Changing an antibody Fv against a Micromonospora DUF7674 protein

The target was a DUF7674 domain-containing protein from Micromonospora: MLAAKDAAEVRRWTSNPSAADADEGDAEDPPLLLRLSHLAGALTEHVDDMPASERVAFFGILDAVLADGDQSERDAVATGFLESMMAAADRGFDLRRVWHELGPRAQRYCRDWNAFTGVRSPDFMRPA

The starting Fv, numbered sequentially along its heavy (H:) and light (L:) chains, was: VH: QITLKESGPTLVKPTQTLTLTCTVSGFSMITNLVHWIRQPPGKALEWLGVINYLDNKKYNAAFMSRLTITKDNSKNQVVLTMNNMDPVDTATYYCARYDLFNPRSDYWGQGTLVTVSS VL: DIQMTQSPSSLSASVGDRVTITCKASQDIYDDVAWYQQKPGKAPKLLIYDTSKRETGVPDRFSGSGYGTDFTFTISSLQPEDIATYFCQQDYDILLTFGQGTKLEIK

Structure prediction before any mutation:
Amino acid sequence: MLAAKDAAEVRRWTSNPSAADADEGDAEDPPLLLRLSHLAGALTEHVDDMPASERVAFFGILDAVLADGDQSERDAVATGFLESMMAAADRGFDLRRVWHELGPRAQRYCRDWNAFTGVRSPDFMRPA
Amino acid sequence: QITLKESGPTLVKPTQTLTLTCTVSGFSMITNLVHWIRQPPGKALEWLGVINYLDNKKYNAAFMSRLTITKDNSKNQVVLTMNNMDPVDTATYYCARYDLFNPRSDYWGQGTLVTVSS
Amino acid sequence: DIQMTQSPSSLSASVGDRVTITCKASQDIYDDVAWYQQKPGKAPKLLIYDTSKRETGVPDRFSGSGYGTDFTFTISSLQPEDIATYFCQQDYDILLTFGQGTKLEIK
């Protein structure tokens, strides 16, 4: 079951498109990388607990960060969210569940990550 | 502004070890890679290798027995080391940025010609 | 390793001519091809990436097409400043490989 805090984190992103910029380092918020890593773990474990429209909106924001974010934001999305999602896939998460909702930059990063880590990317991860 | 610059010796004797340094600025080496590529005079480009932010390395199989790529993140440097140089290794050596989110080698250093002769 | 076989190895054409250079990949690399221009004494310059996308500032006369194993680079109307060697490059994985190059001369 997706925890209420994890659902609120997604809504925080989708309600505030500048959530990556608002990664204010105040004492109450963990660093962006940790927030994204934890969120990737929760989403992959409870993928069916979130409406597809919210997943698509959230992944759209991640792709916008990869396109136009500053270097620290792009790094956090890549190493926090995408690499954690790929680690979950290595442990049995069915990546097909979310693949077509990811943006093209995120998709390419995941293929390159597999290449570096010696994991063969299945055909669904490639353009047909 | 994105820059890459190769530095190191321009003349090396046979059997010696070559060490070249690529100093970069204007991009993060977490989501951008620095490739080493060389070009013997009048010949095709030869890819040598790459290192990612976690020190995973990929090398061209033809060179991997004598090739090492390392990095120093505090100095924004990627270092190429090639052992047992031979006159056939005479080439211009380049480093190039590869953007993981818009995959392409879009920024290249000016290159440095390394001549291997006695 | 993925091999890129480029043809022709040299080409002579007149200003205004349409020029076509081909690369063949040793395996399916989808749309993961880039094309470079290299002038003597200079580093390579990226012209085309992802098979058909022009890099910023590259003139419209340069184009690319293909998918899978067979790729084409075209200059629609050759200009005097296009004298260079042209290379294809696969980036299907991070083990980059380059075609042997096509030396383009103007007659």

All structures and binding effects described here were computed, and none was measured.

Round 1 made H:I30L/H:N52D, in CDR-H1 and CDR-H2, and computed binding went down sharply. H:I30 had rested against target D75, and H:N52 against target F116. The variant could not be placed reliably. A new negative charge beside a phenyl ring may have been costly, but the leucine could also have been responsible.

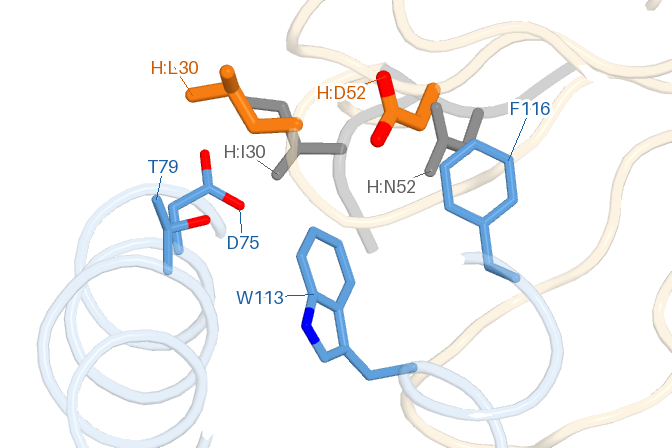
H:I30L/H:N52D with old side chains in gray, new ones in orange, and target D75, T79, W113 and F116 in blue. These views use one predicted model apiece and draw its polar contacts as dashes; only those that persist from model to model count as bonds in the text.

In round 2, H:S28K in CDR-H1 was predicted to diminish binding greatly. The serine had touched target Q71 and hydrogen-bonded to D75. Lysine might seem a natural partner for aspartate, yet no dependable complex emerged, suggesting that a short hydrogen-bonding side chain fitted better than a long charged one.

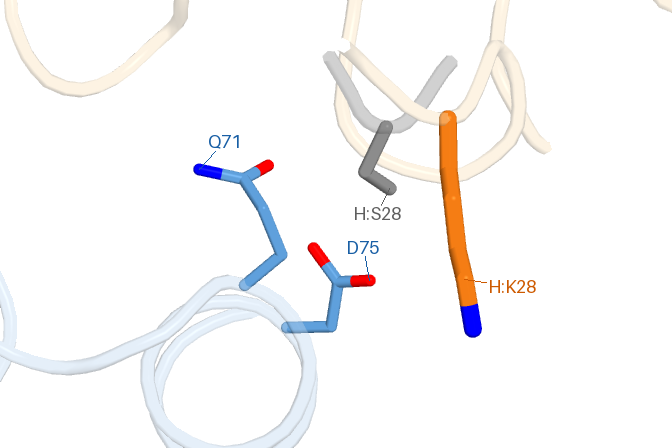
H:S28K overlaid on the earlier pose, beside target Q71 and D75.

Round 3 tried H:F101Y in CDR-H3, and predicted affinity was far lower. The phenylalanine had nestled among target L66, R74, A78, R105 and Y109, all on helices. The tyrosine's position was uncertain, but its only addition is a hydroxyl, so this pocket probably lacked the room or a polar partner for it.

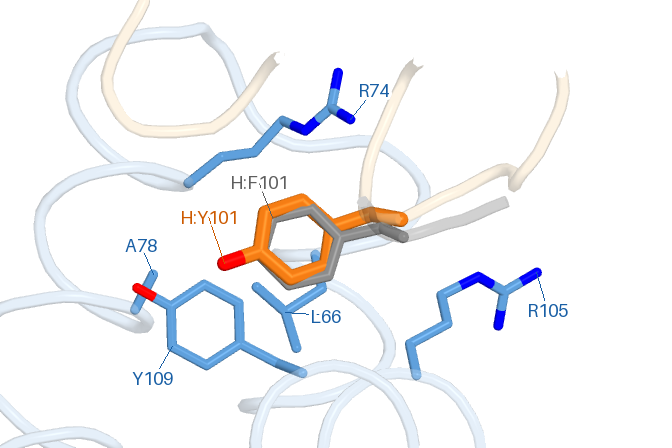
H:F101Y among target L66, R74, A78, R105 and Y109.

With H:I30M/H:F101W in round 4, the Fv was much less likely to bind, by the model. No trustworthy pose showed what became of the contact with target D75 or of the phenylalanine's pocket. Tryptophan may have been too bulky, though its effect could not be separated from the methionine's.

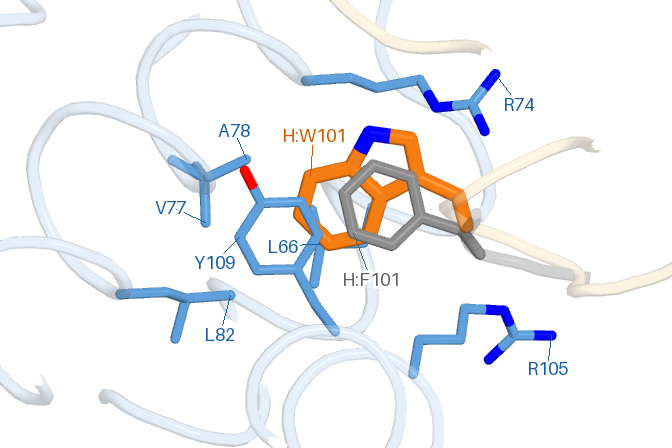
H:F101W overlaid on the earlier pose, with target L66, R74, V77, A78, L82, R105 and Y109.

Round 5 combined H:F101Y/L:Y92W, and computed binding fell steeply. L:Y92, in CDR-L3, had only grazed target R126, and the new contacts were unresolved. H:F101Y alone had already produced a large predicted loss, which the bigger light-chain ring did not rescue.

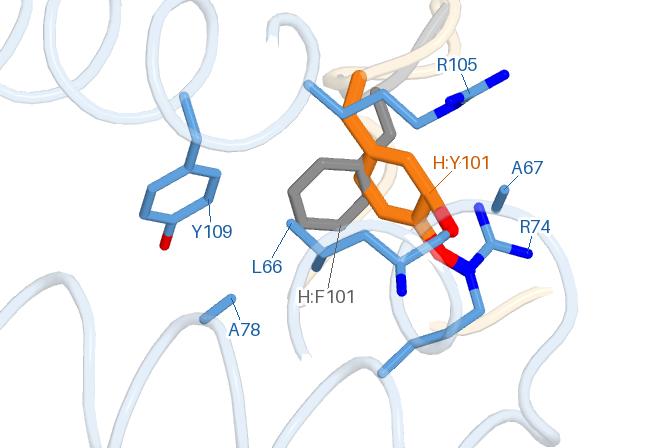
H:F101Y with target L66, A67, R74, A78, R105 and Y109.

Round 6, H:I30D/H:L100I, gave much lower predicted affinity. H:L100 in CDR-H3 had lain against target Y109 and D112. Without a credible complex, the reasons remained guesses: aspartate at H:30 may have repelled target D75, and isoleucine, which branches closer to the backbone, may have fitted the leucine's space poorly.

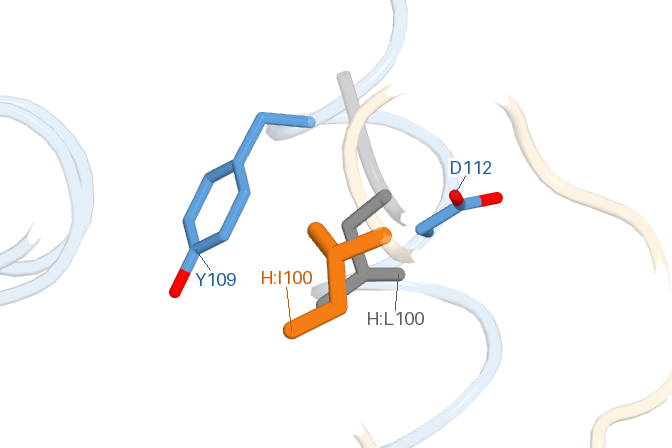
H:L100I beside target Y109 and D112.

In round 7, H:P103A in CDR-H3 was predicted to boost binding, and the variant replaced the starting Fv as the baseline. Proline and alanine both leaned on target R108, so that contact did not explain the gain. Removing proline's backbone constraint may have let the loop settle more comfortably.

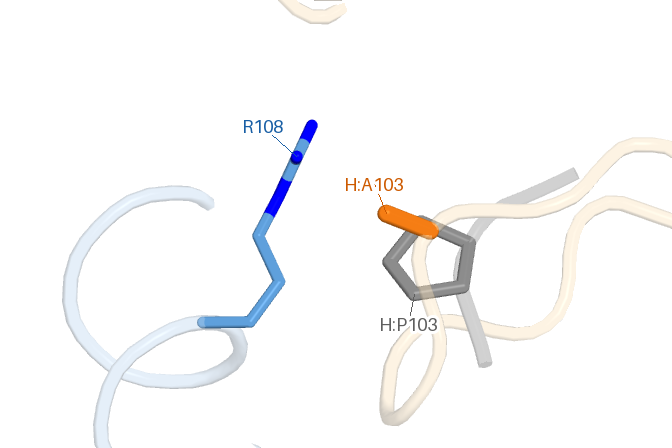
H:P103A next to target R108.

Round 8 added H:Y53P/H:F101I to this baseline, and computed binding dropped a long way. H:Y53 in CDR-H2 had pressed against target T79 and E83 and hydrogen-bonded to the latter. The model found no convincing arrangement for the variant. Proline cannot supply that hydroxyl and isoleucine lacks the pocket-filling flat ring, so either change could have hurt.

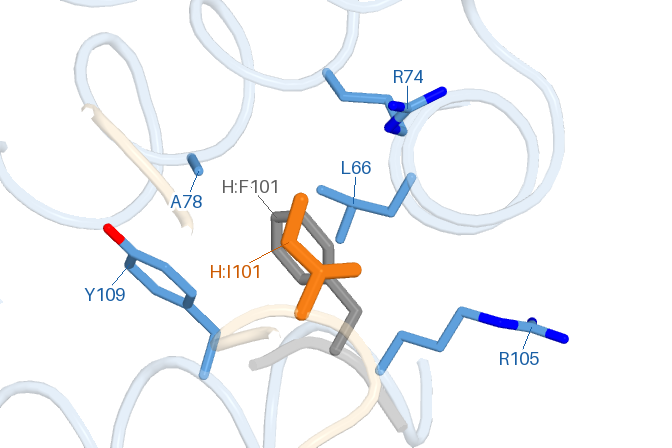
H:F101I among target L66, R74, A78, R105 and Y109.

After L:D32F in round 9, predicted affinity was lower. In the baseline, this CDR-L1 aspartate had formed salt bridges with target R108 and R126, whereas phenylalanine lay against R108 and P127. L:D91 also lost its salt bridge to R108 and L:Y92 its packing against R126, although H:D99 gained a salt bridge to target R74. Nonpolar contact apparently could not replace charge pairing at this basic patch.

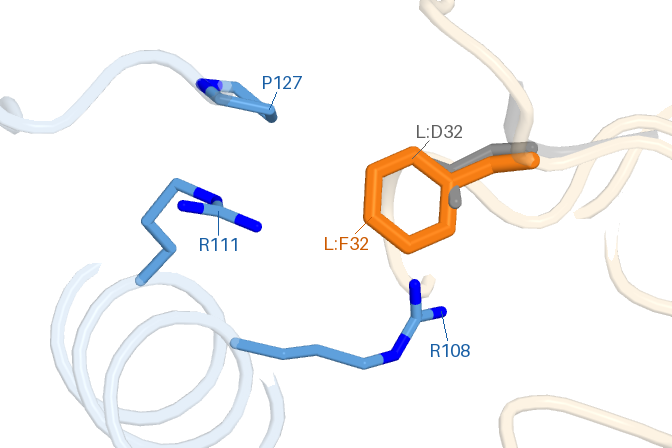
L:D32F with target R108, R111 and P127, the old binder overlaid on the new pose.

Round 10 tested L:Y92W alone, and computed binding was essentially unchanged, so the tyrosine stayed. In the baseline it had sat against target R126 and made a backbone hydrogen bond with it. Tryptophan lost that bond but spread across R126 and P127. Around target R108, L:D50 gained a salt bridge, while H:Y98 lost its hydrogen bond and L:D91 lost both its backbone hydrogen bond and its salt bridge. The gains and losses seemed to cancel.

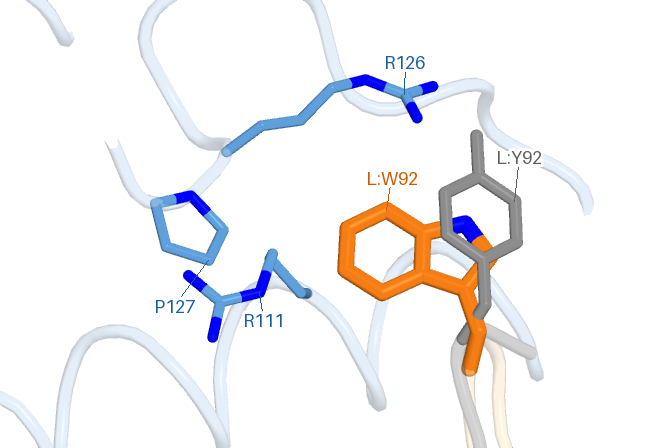
L:Y92W near target R111, R126 and P127.

Round 11 brought H:N52S/H:K58V into CDR-H2 and left the Fv far less likely to bind, by the model. Both original residues had touched target F116, and H:K58 had also hydrogen-bonded to the backbone of target A115. The variant's geometry was unclear, but the shorter side chains may have uncovered F116, and valine's side chain cannot donate that bond.

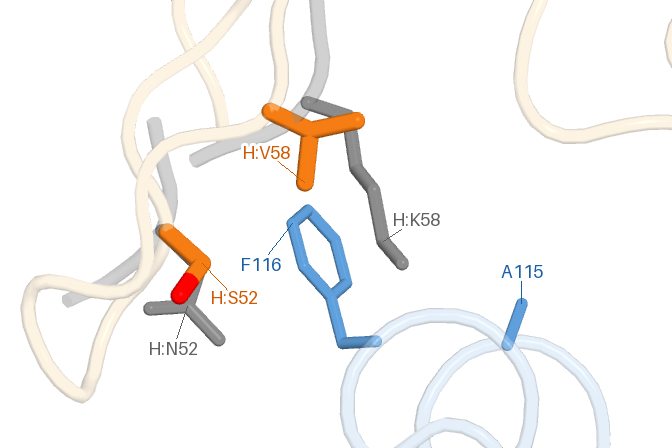
H:N52S/H:K58V overlaid on the earlier pose, with target A115 and F116.

H:F101E/L:D91Q, in round 12, was predicted to diminish binding severely. It put a charge where the phenyl ring had been and neutralized the CDR-L3 aspartate paired with target R108. No reliable structure resulted. Despite target R74 and R105 bordering the pocket, burying glutamate there was plausibly costly, as was giving up the salt bridge.

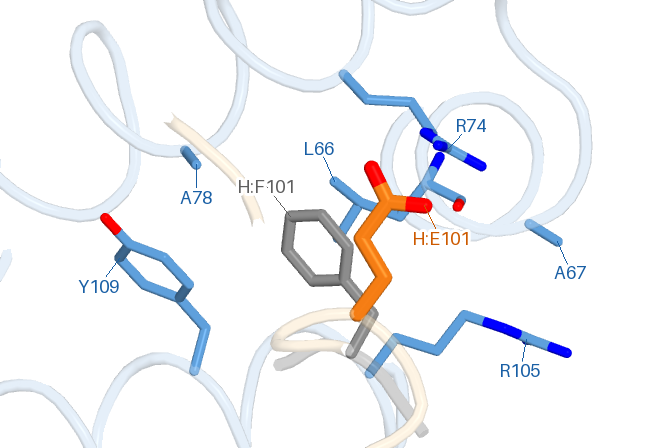
H:F101E overlaid on the earlier pose, among target L66, A67, R74, A78, R105 and Y109.

Round 13 made H:Y53G/L:D32I, and predicted affinity ended up far below the baseline's. Glycine removed the ring that had met target T79 and E83, while isoleucine removed the charge facing target R108 and R126. The model could not settle on a binding mode, and either loss might have accounted for the drop.

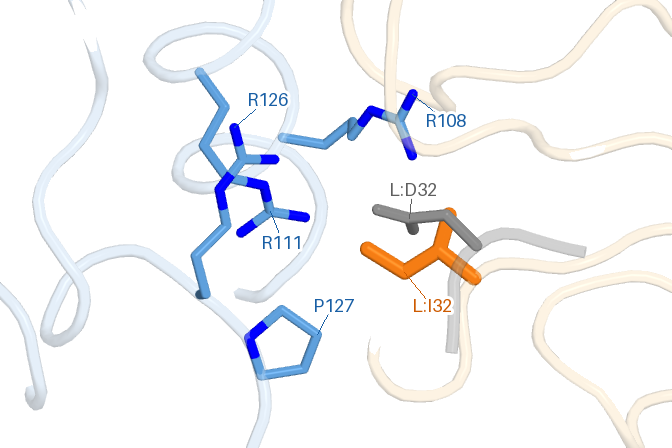
L:D32I overlaid on the earlier pose, with target R108, R111, R126 and P127.

With H:N56R/H:N102I in round 14, computed binding went up, and both changes were kept. In CDR-H2, arginine preserved the asparagine's contact with target F116 and also reached T117. In CDR-H3, isoleucine traded a hydrogen bond to target R105 for packing against it, which the hydrocarbon stretch of an arginine allows. Broader packing may have helped at either site, but neither change was tested alone.

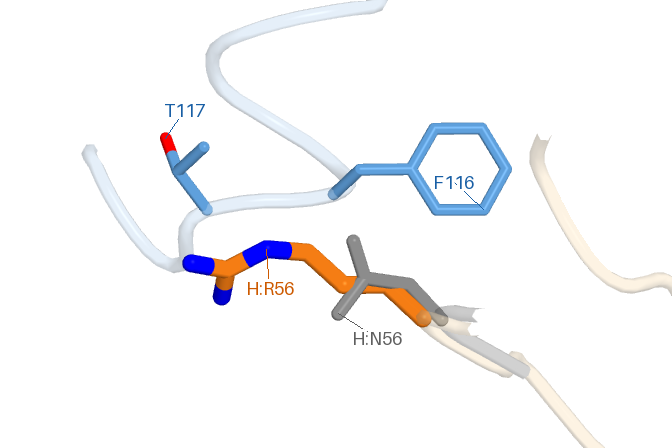
H:N56R beside target F116 and T117.

The best design overall carried H:N56R/H:N102I/H:P103A, with a confidently modelled interface and far higher predicted affinity than the start. Its sequence was: VH: QITLKESGPTLVKPTQTLTLTCTVSGFSMITNLVHWIRQPPGKALEWLGVINYLDRKKYNAAFMSRLTITKDNSKNQVVLTMNNMDPVDTATYYCARYDLFIARSDYWGQGTLVTVSS VL: DIQMTQSPSSLSASVGDRVTITCKASQDIYDDVAWYQQKPGKAPKLLIYDTSKRETGVPDRFSGSGYGTDFTFTISSLQPEDIATYFCQQDYDILLTFGQGTKLEIK

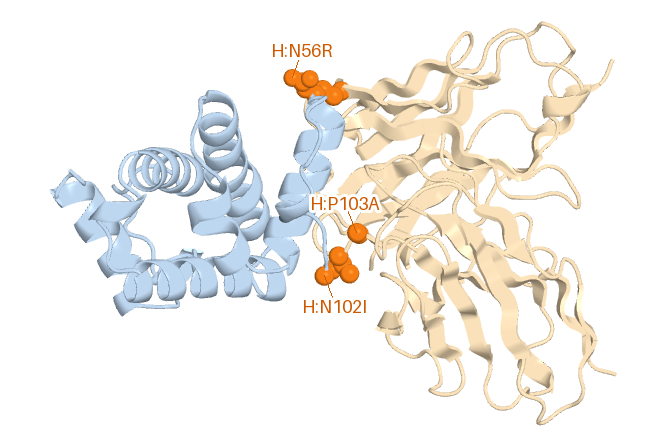
The whole final complex, with the target pale blue, the binder pale orange and the H:N56R/H:N102I/H:P103A side chains as orange spheres.

For this target, the predictions favored phenylalanine at H:101, in the pocket formed by target L66, R74, A78, R105 and Y109. Every variant that replaced it fared far worse, although only tyrosine was tried alone. Nearby they favored alanine over proline at H:103 and, on evidence from paired changes, leucine at H:100 and isoleucine at H:102. The best model also surrounded target F116 with H:L33, H:V50, H:N52, H:R56, H:K58 and L:I94, with long side chains at H:56 and H:58.

On the polar side, the predictions favored a small hydrogen-bonding residue at H:28 for target D75, tyrosine at H:53 for target T79 and E83, and acidic residues at L:32 and L:91 for target R108. Of these positions, only H:28 and L:32 were changed singly. L:92 accepted either tyrosine or tryptophan. The clearest things to avoid were lysine at H:28, an added hydroxyl at H:101 and a hydrophobic residue at L:32. Paired changes also cautioned against replacing H:I30 or H:N52, shortening H:K58 or removing the ring at H:53.